# Nanobody substitutions at a surface of replication factor A protein 3

The target is replication factor A protein 3 from Sordariomycetes, or possibly one domain of it. The site spans helix, strand and loop segments and mixes charged and hydrophobic side chains.

Target sequence: MEPISTPRVSGRYIESYINKNVMIVGKVIQVRGTEALIDADGQISINLTAQEHLTPGNACQIIGKVNTDLSIKVLTSKDLGDNVDYNVVQSVVDATQQYREMFVFDN

Starting nanobody: QWQLVESGGGLVQAGGSLRLSCTASGFTVSEVAMGWYRQTAGNEREWVAFIARNGGTNYADSVKGRFTISRDNAKNTVYLQMNSLKPEDTAVYYCAAISVRLGKKSWGQGTPVTVSS

The predicted pose of the binder on its target:
């Protein structure tokens, strides 16, 4: 079996992924202790460990598990800097979700 | 103002069924994610069931196959059909609405369910 890639999501898709690992890219709005808030077509709370270094104002990539309150428990993070085009990010997410809809559904 | 009002709780014998209702005001139930949670004294709220805006559902393992969440958009109401009830299902049941777009989460006041053996 080929490995299944982590689905790319944003606020408009995250509700379909409760208890699943996802990849999300967004703008870091604030970081307080072990919590971060990002904007990725909606406001999404990220539950951090002590290992993540997120910078408010920069983009980040989060891989993590979606909690039942639609927050994400982080597995890995990556600082993407301050020169990210969020319209392109959302377009990629939309395209990958449309591909998924074409080939995987009715479970 | 978002408001959620649960109803339908009560006392029922083990093996029985109840249907809980959650009627929303101040928003449309199809525009947000909706869920059911339950709580026993001295414990944190436990997630039970979830219905996404697109109608997809998900359940906690402890209730899967016995409980069904559904939504009636015309009545602005979300239901939890609880079948094959066990004493362990005894709790106060809460409805919740979650909007990622608005960064907002709202709870009802709860409806108690008691399942006697």
């Amino acid at each position: 079996m080929e490995p299944i890639s982590t689905p790319r999501v944003s606020g408009r898709y995250i509700e379909s992924y409760i208890n699943k690992n996802v990849m999300i890219v967004g703008k870091v709005i604030q970081v307080r202790g072990t919590e971060a808030l990002i904007d990725a077509d909606g406001q999404i709370s990220i539950n951090l460990t002590a290992q993540e270094h997120l910078t408010p104002g920069n983009a980040c990539q989060i891989i993590g598990k979606v909690n039942t309150d639609l927050s994400i428990k982080v597995l890995t993070s990556k600082d993407l800097g301050d020169n990210v085009d969020y319209n392109v990010v959302q377009s990629v997410v939309d395209a990958t979700q449309q591909y998924r809809e074409m080939f995987v559904f009715d479970n | 103002q978002w408001q959620l009002v649960e109803s339908g709780g009560g006392l029922v014998q083990a093996g029985g069924s109840l249907r809980l209702s959650c009627t929303a005001s101040g928003f449309t139930v199809s525009e947000v994610a909706m869920g059911w949670y339950r709580q026993t004294a001295g414990n944190e709220r436990e997630w039970v069931a979830f219905i996404a805006r697109n109608g997809g559902t998900n359940y906690a393992d402890s209730v899967k196959g016995r409980f069904t969440i559904s939504r009636d958009n015309a009545k602005n109401t979300v239901y939890l059909q609880m079948n094959s009830l066990k004493p362990e299902d005894t709790a106060v049941y809460y409805c919740a609405a979650i909007s990622v777009r608005l960064g907002k989460k709202s709870w009802g006041q709860g409806t108690p369910v008691t399942v006697s053996s």

All structures and binding changes described here are computational predictions, not observations. Numbering is sequential along each chain, with no antibody scheme, and residues belong to the binder unless labelled as the target's.

The starting nanobody meets target Glu15 through its binding loops CDR1 and CDR2, target Thr68 through its framework, and target Asp41 to Ile44, Asp69 and Leu70 through CDR3. Each design is built on and compared with the template, the best sequence so far.

## Design 1: phenylalanine 50 to methionine, alanine 52 to histidine, lysine 105 to tryptophan

With these substitutions, the binder ends up binding far worse in the prediction. In the template's CDR2, Phe50 rests against target Glu15, Ile18 and Leu70, and Ala52 against target Glu15. Lys105 in CDR3 forms a salt bridge with target Asp69. The variant cannot be placed reliably, so crowding by histidine and loss of the charge pair are only possible causes.

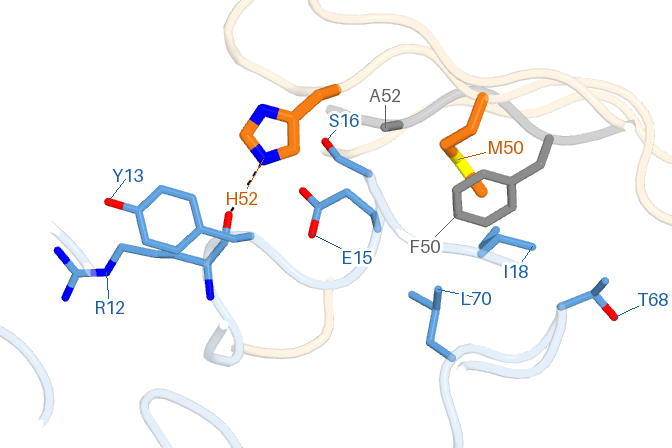
Phenylalanine 50 to methionine and alanine 52 to histidine near target Glu15, Ile18 and Leu70, with old side chains gray, new ones orange and target residues blue. Only one of the repeated predictions is pictured each time, with dashes for its possible hydrogen bonds; the text goes by what most predictions agree on, which may be fewer bonds.

## Design 2: lysine 105 to asparagine

Computationally, the binder carrying Asn105 compares very unfavorably with the template. No dependable complex emerges, but asparagine is short and neutral and cannot reproduce the salt bridge to target Asp69, which probably contributes to the loss.

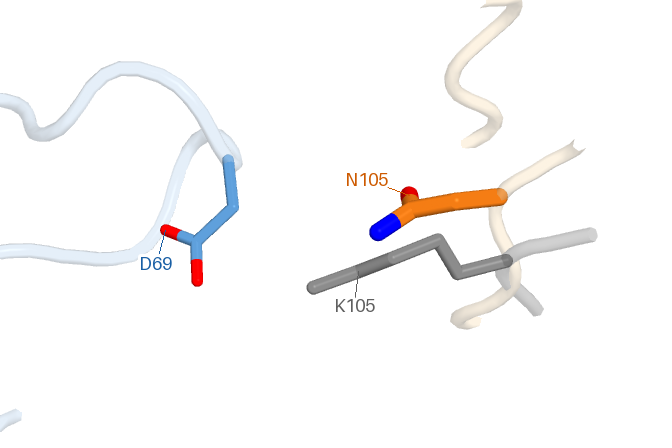
Lysine 105 to asparagine beside target Asp69.

## Design 3: alanine 33 to serine, isoleucine 98 to phenylalanine, valine 100 to alanine

These substitutions produce much tighter predicted binding. In CDR1, Ser33 turns a simple contact with target Glu15 into a hydrogen bond, a natural pairing of hydroxyl and carboxylate. In CDR3, Phe98 covers target Asp69 and Leu70, as isoleucine does. Ala100 keeps the backbone hydrogen bond to target Gln43 but exchanges contacts with target Gly42, Ile44 and Leu70 for one with target Gly11. Elsewhere, Asn58 reaches target Ile18. No single substitution can be credited, and all three enter the template.

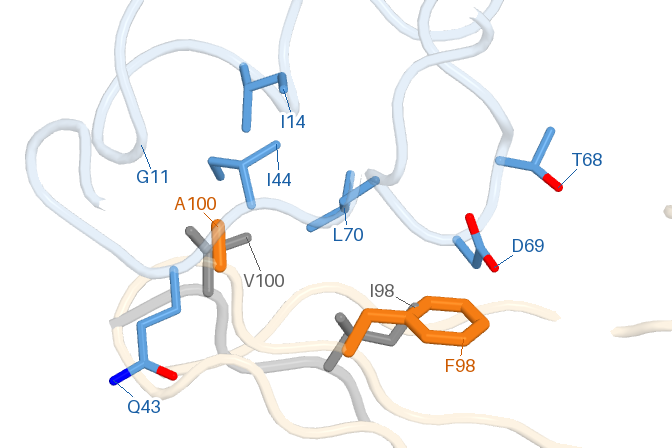
Valine 100 to alanine and isoleucine 98 to phenylalanine among target Gly11, Gln43, Asp69 and Leu70.

## Design 4: arginine 53 to lysine, leucine 102 to histidine, glycine 103 to tyrosine

As for this combination, modelled binding ends up far weaker. Arg53 in CDR2 forms a salt bridge with target Glu15 and a hydrogen bond to the backbone of target Arg12, while Leu102 and Gly103 in CDR3 only graze target Gln43. Lysine retains the charge but lacks arginine's broad hydrogen-bonding group, and replacing glycine may strain the loop. Without a trustworthy structure, the cause remains open.

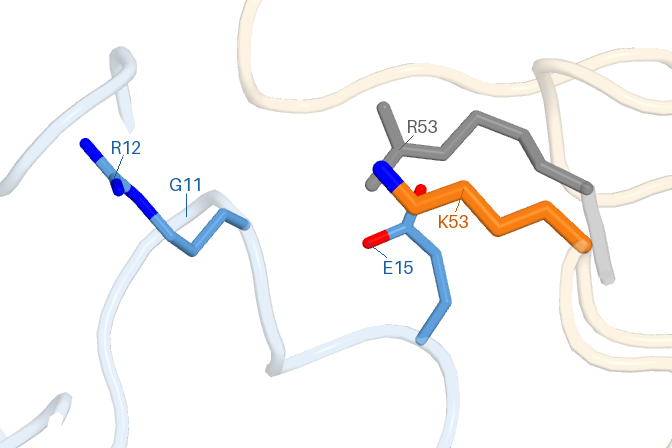
Arginine 53 to lysine near target Gly11, Arg12 and Glu15.

## Design 5: phenylalanine 50 to glutamate, phenylalanine 98 to lysine

The binder carrying Glu50 and Lys98 is computed to bind far less favorably than the template. Both original rings touch target Leu70. Although the new geometry is uncertain, burying charges against leucine is likely costly, and Glu50 may also repel target Glu15.

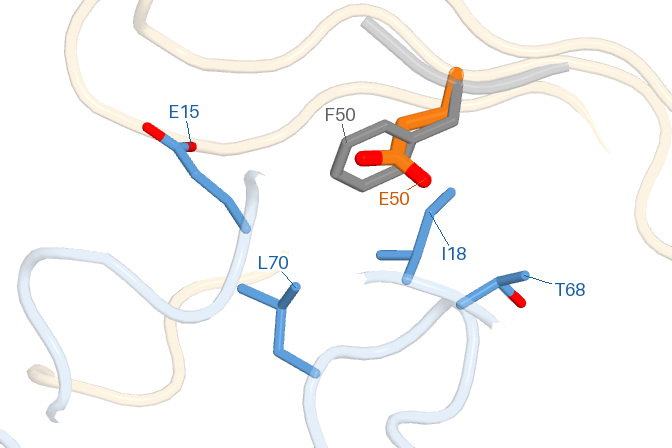
Phenylalanine 50 to glutamate, overlaid on the template's pose, near target Glu15, Ile18 and Leu70.

## Design 6: asparagine 54 to histidine, alanine 100 to valine, lysine 105 to serine

Relative to the template, this set produces looser predicted binding. His54 in CDR2 turns a marginal contact with target Ser16 into a hydrogen bond, and Val100 reaches target Ile44 and Leu70. However, Ser105 gives up the salt bridge to target Asp69, and Asn58 leaves target Ile18. These losses plausibly outweigh the gains.

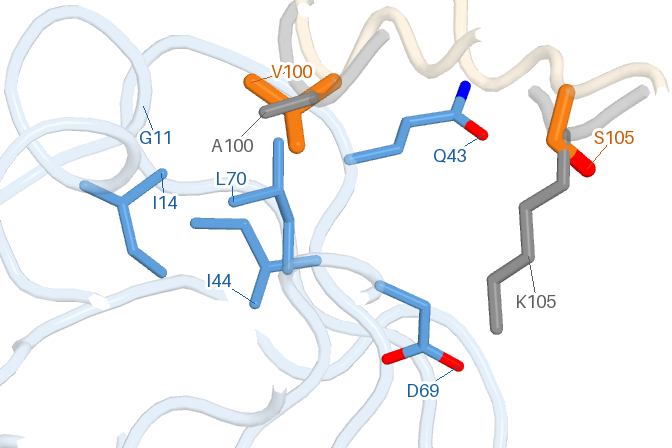
Alanine 100 to valine and lysine 105 to serine with target Ile44, Asp69 and Leu70.

## Design 7: alanine 100 to valine

With Val100 alone, the binder ends up with better predicted binding. Valine keeps alanine's contacts with target Gly11 and Gln43 and adds target Ile14, Ile44 and Leu70, apparently filling a hydrophobic recess. The gain comes despite Arg53 losing its bond to target Arg12, and it suggests that His54, Ser105 or both account for the decline in design 6. Val100 joins Ser33 and Phe98 in the template.

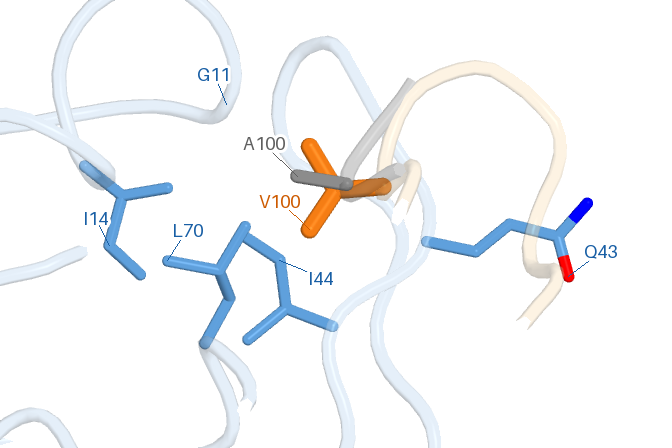
Alanine 100 to valine among target Gly11, Ile14, Gln43, Ile44 and Leu70.

## Design 8: serine 33 to methionine, lysine 105 to histidine

Computationally, this binder compares very poorly with the template. Met33 lies against target Glu15, Ile18 and Leu70 but lacks serine's hydrogen bond. It may also displace Phe50, which loses target Glu15 and Leu70. His105, shorter than lysine and mostly neutral, makes no lasting contact with target Asp69.

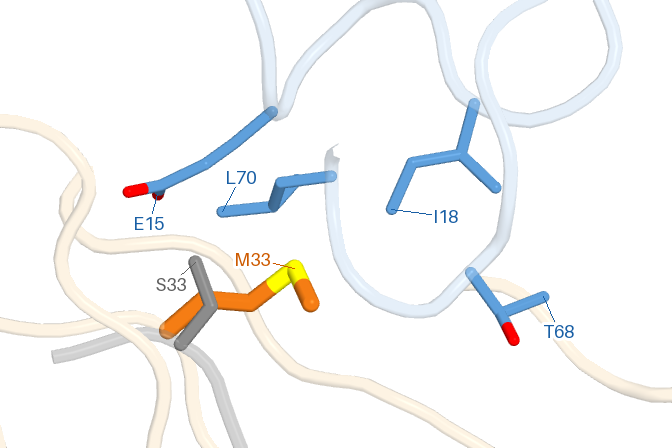
Serine 33 to methionine near target Glu15, Ile18 and Leu70.

## Design 9: arginine 53 to histidine, arginine 101 to lysine

This pair produces much looser modelled binding. His53 hydrogen-bonds to target Glu15 but forms no salt bridge, and Phe98 slips away from target Leu70. Position 101 in CDR3, paired with target Asp41 in the starting complex, now only brushes target Gly42 with either side chain. The lost charge at position 53 is therefore the likelier cause, though it is not tested alone.

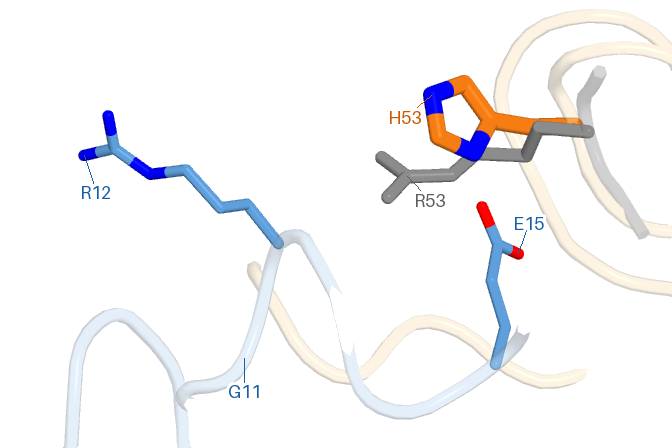
Arginine 53 to histidine beside target Gly11, Arg12 and Glu15.

## Design 10: serine 33 to glycine, lysine 105 to serine

As for these smaller residues, the binder is expected to bind worse. Gly33 has no hydroxyl to offer target Glu15, and Ser105 loses the salt bridge to target Asp69. Either missing polar interaction could explain the decline, which occurs even though Arg53 gains a bond to the backbone of target Gly11.

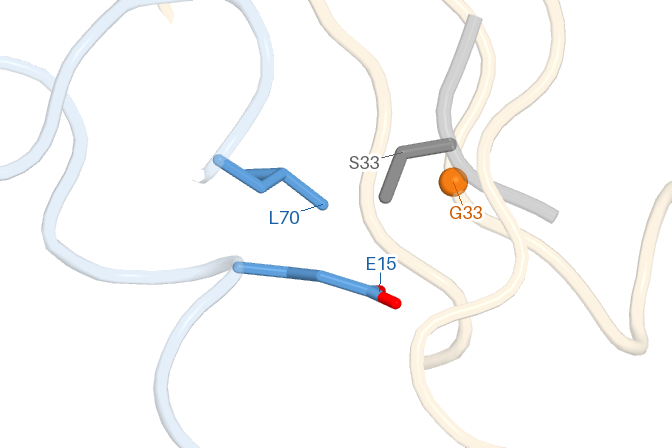
Serine 33 to glycine near target Glu15 and Leu70.

## Design 11: phenylalanine 50 to tryptophan, valine 100 to isoleucine

In the calculation, the binder carrying Trp50 and Ile100 binds much less favorably than the template. Phe50 and Val100 both already touch target Leu70 and other nonpolar residues, so larger side chains may not fit despite their similar chemistry. No well-defined complex is available to confirm this.

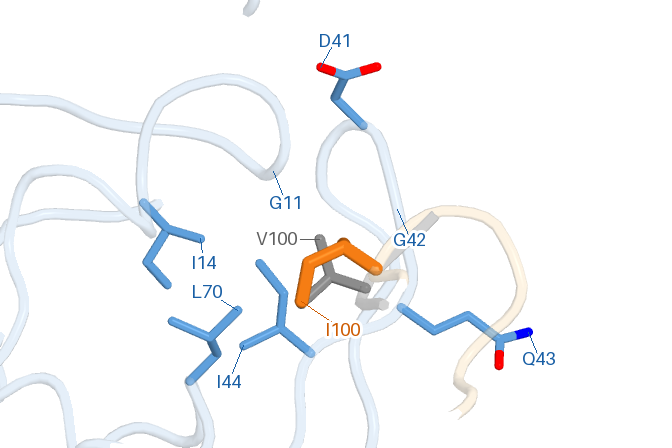
Valine 100 to isoleucine among target Ile14, Gln43, Ile44 and Leu70.

## Design 12: asparagine 54 to isoleucine, valine 100 to proline, arginine 101 to tyrosine

Together these substitutions produce far looser predicted binding. Asn54 and Arg101 are peripheral in the template, whereas Val100 bonds backbone to backbone with target Gln43. Proline lacks an amide hydrogen and restricts the backbone, so it may disrupt that pairing, although the variant's placement is unresolved.

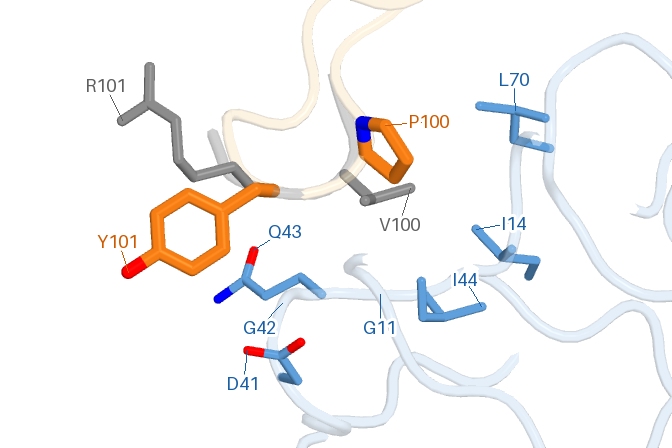
Valine 100 to proline and arginine 101 to tyrosine near target Asp41, Gly42, Gln43 and Ile44.

## Design 13: phenylalanine 50 to leucine, arginine 53 to serine, asparagine 54 to glycine

With CDR2 altered this way, computed binding ends up far worse. Leucine offers less surface than phenylalanine to target Ile18 and Leu70, serine cannot form a salt bridge with target Glu15, and glycine may loosen the loop. These are chemical inferences, since the model settles on no reliable arrangement.

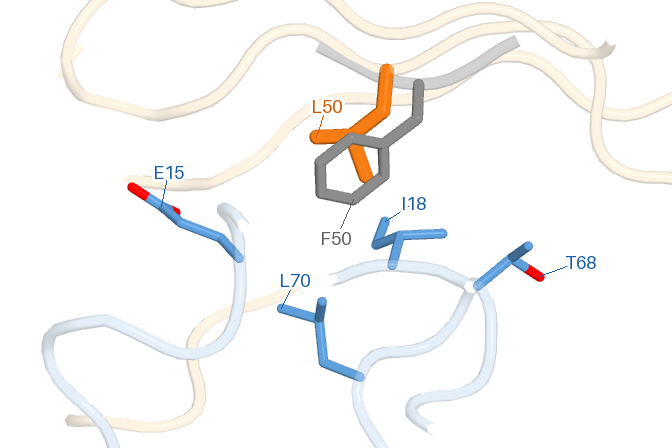
Phenylalanine 50 to leucine near target Glu15, Ile18 and Leu70.

## Design 14: asparagine 54 to tyrosine, asparagine 58 to tryptophan, phenylalanine 98 to histidine

This binder's predicted binding compares very unfavorably with the template's. His98 puts a more polar ring where phenylalanine meets target Asp69 and Leu70. In CDR2, Tyr54 and Trp58 add bulk where the asparagines adjoin target Ser16 and Ile18, respectively. Any of these could interfere, and the new contacts cannot be assigned.

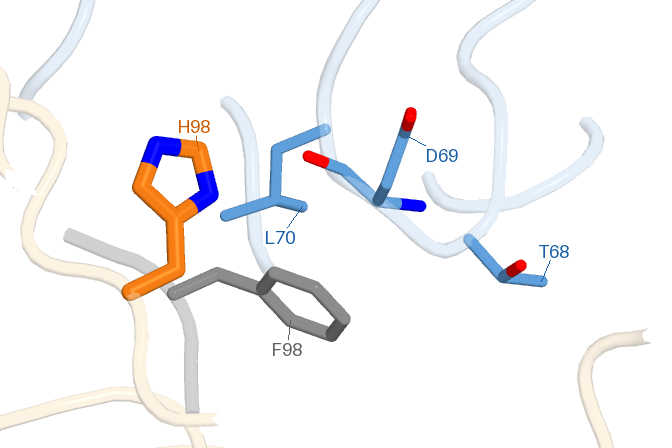
Phenylalanine 98 to histidine beside target Thr68, Asp69 and Leu70.

## Design 15: phenylalanine 50 to asparagine, arginine 53 to asparagine, valine 100 to phenylalanine

Against the template, these substitutions produce much weaker modelled binding. The asparagines remove the ring beside target Ile18 and the charge facing target Glu15, while Phe100 may overfill the recess near target Ile14 and Ile44. The complex is too uncertain to distinguish these effects.

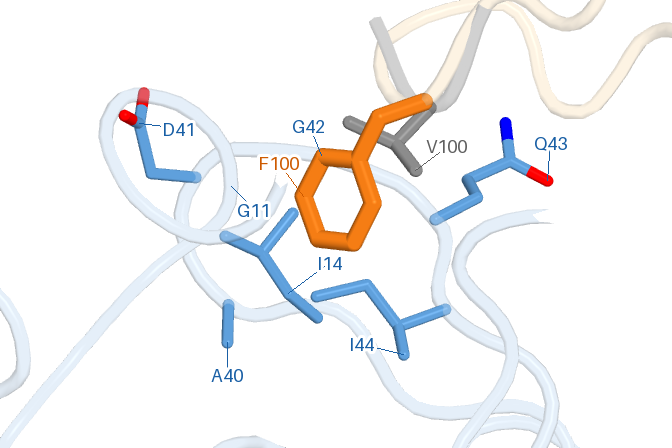
Valine 100 to phenylalanine, overlaid on the template's pose, among target Gly11, Ile14, Gln43 and Ile44.

## Design 16: asparagine 58 to glutamate, leucine 102 to serine

As for Glu58 and Ser102, the binder ends up binding better in the prediction. Glu58 gives up asparagine's contact with target Ile18, and Ser102 only skims target Gln43, where leucine makes no stable contact. Arg53 gains a bond to the backbone of target Gly11, and Val100 now touches target Glu15 but leaves target Ile44 and Leu70. Phe98 also loses target Leu70. These mixed changes do not clearly explain the improvement. Both substitutions are kept.

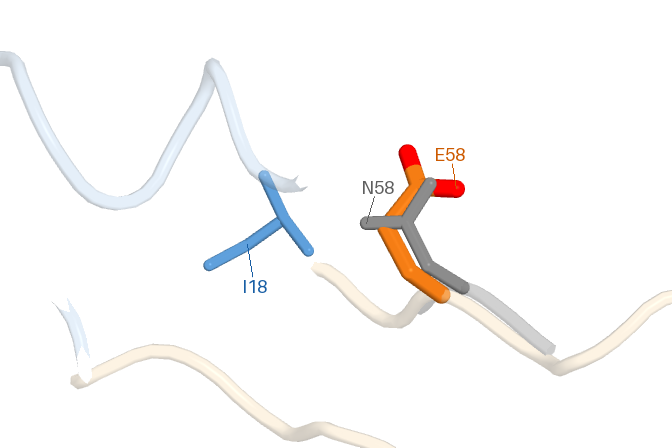
Asparagine 58 to glutamate near target Ile18.

## The final design

Design 16 is the best overall and is predicted to bind far better than the starting nanobody. It carries alanine 33 to serine, asparagine 58 to glutamate, isoleucine 98 to phenylalanine and leucine 102 to serine.

Final sequence: QWQLVESGGGLVQAGGSLRLSCTASGFTVSEVSMGWYRQTAGNEREWVAFIARNGGTEYADSVKGRFTISRDNAKNTVYLQMNSLKPEDTAVYYCAAFSVRSGKKSWGQGTPVTVSS

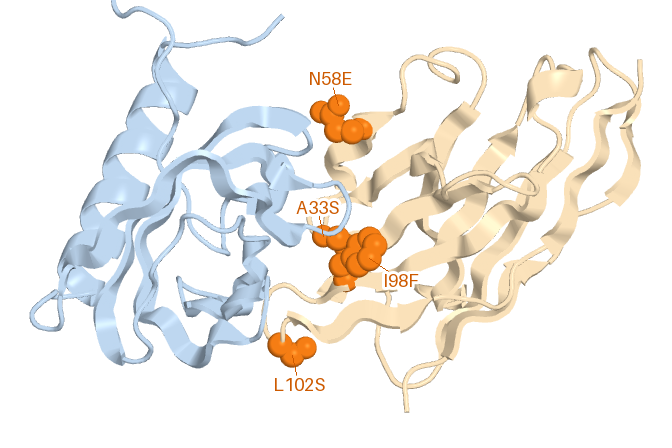
The final complex, with the target pale blue, the binder pale orange and side chains that differ from the start as orange spheres.

## What the target favors in a binder

The predictions favor positive partners for two acidic residues: Arg53 for target Glu15 and Lys105 for target Asp69. They also favor a small hydrogen-bond donor, Ser33, beside target Glu15.

Packing is best served by phenylalanine at positions 50 and 98 and by valine at position 100, which outperforms alanine and keeps the backbone bond to target Gln43. Framework Tyr37 and Trp47 contact target Thr68 but are never varied. At the edge, polar Glu58 and Ser102 are favored as a pair.

The predictions argue against removing either salt bridge, placing polar or charged residues at positions 50 and 98, adding bulk at positions 33, 50, 52 or 100, and putting proline at position 100. Most of these cautions come from combined substitutions, so the evidence is most direct for keeping Lys105 and Val100.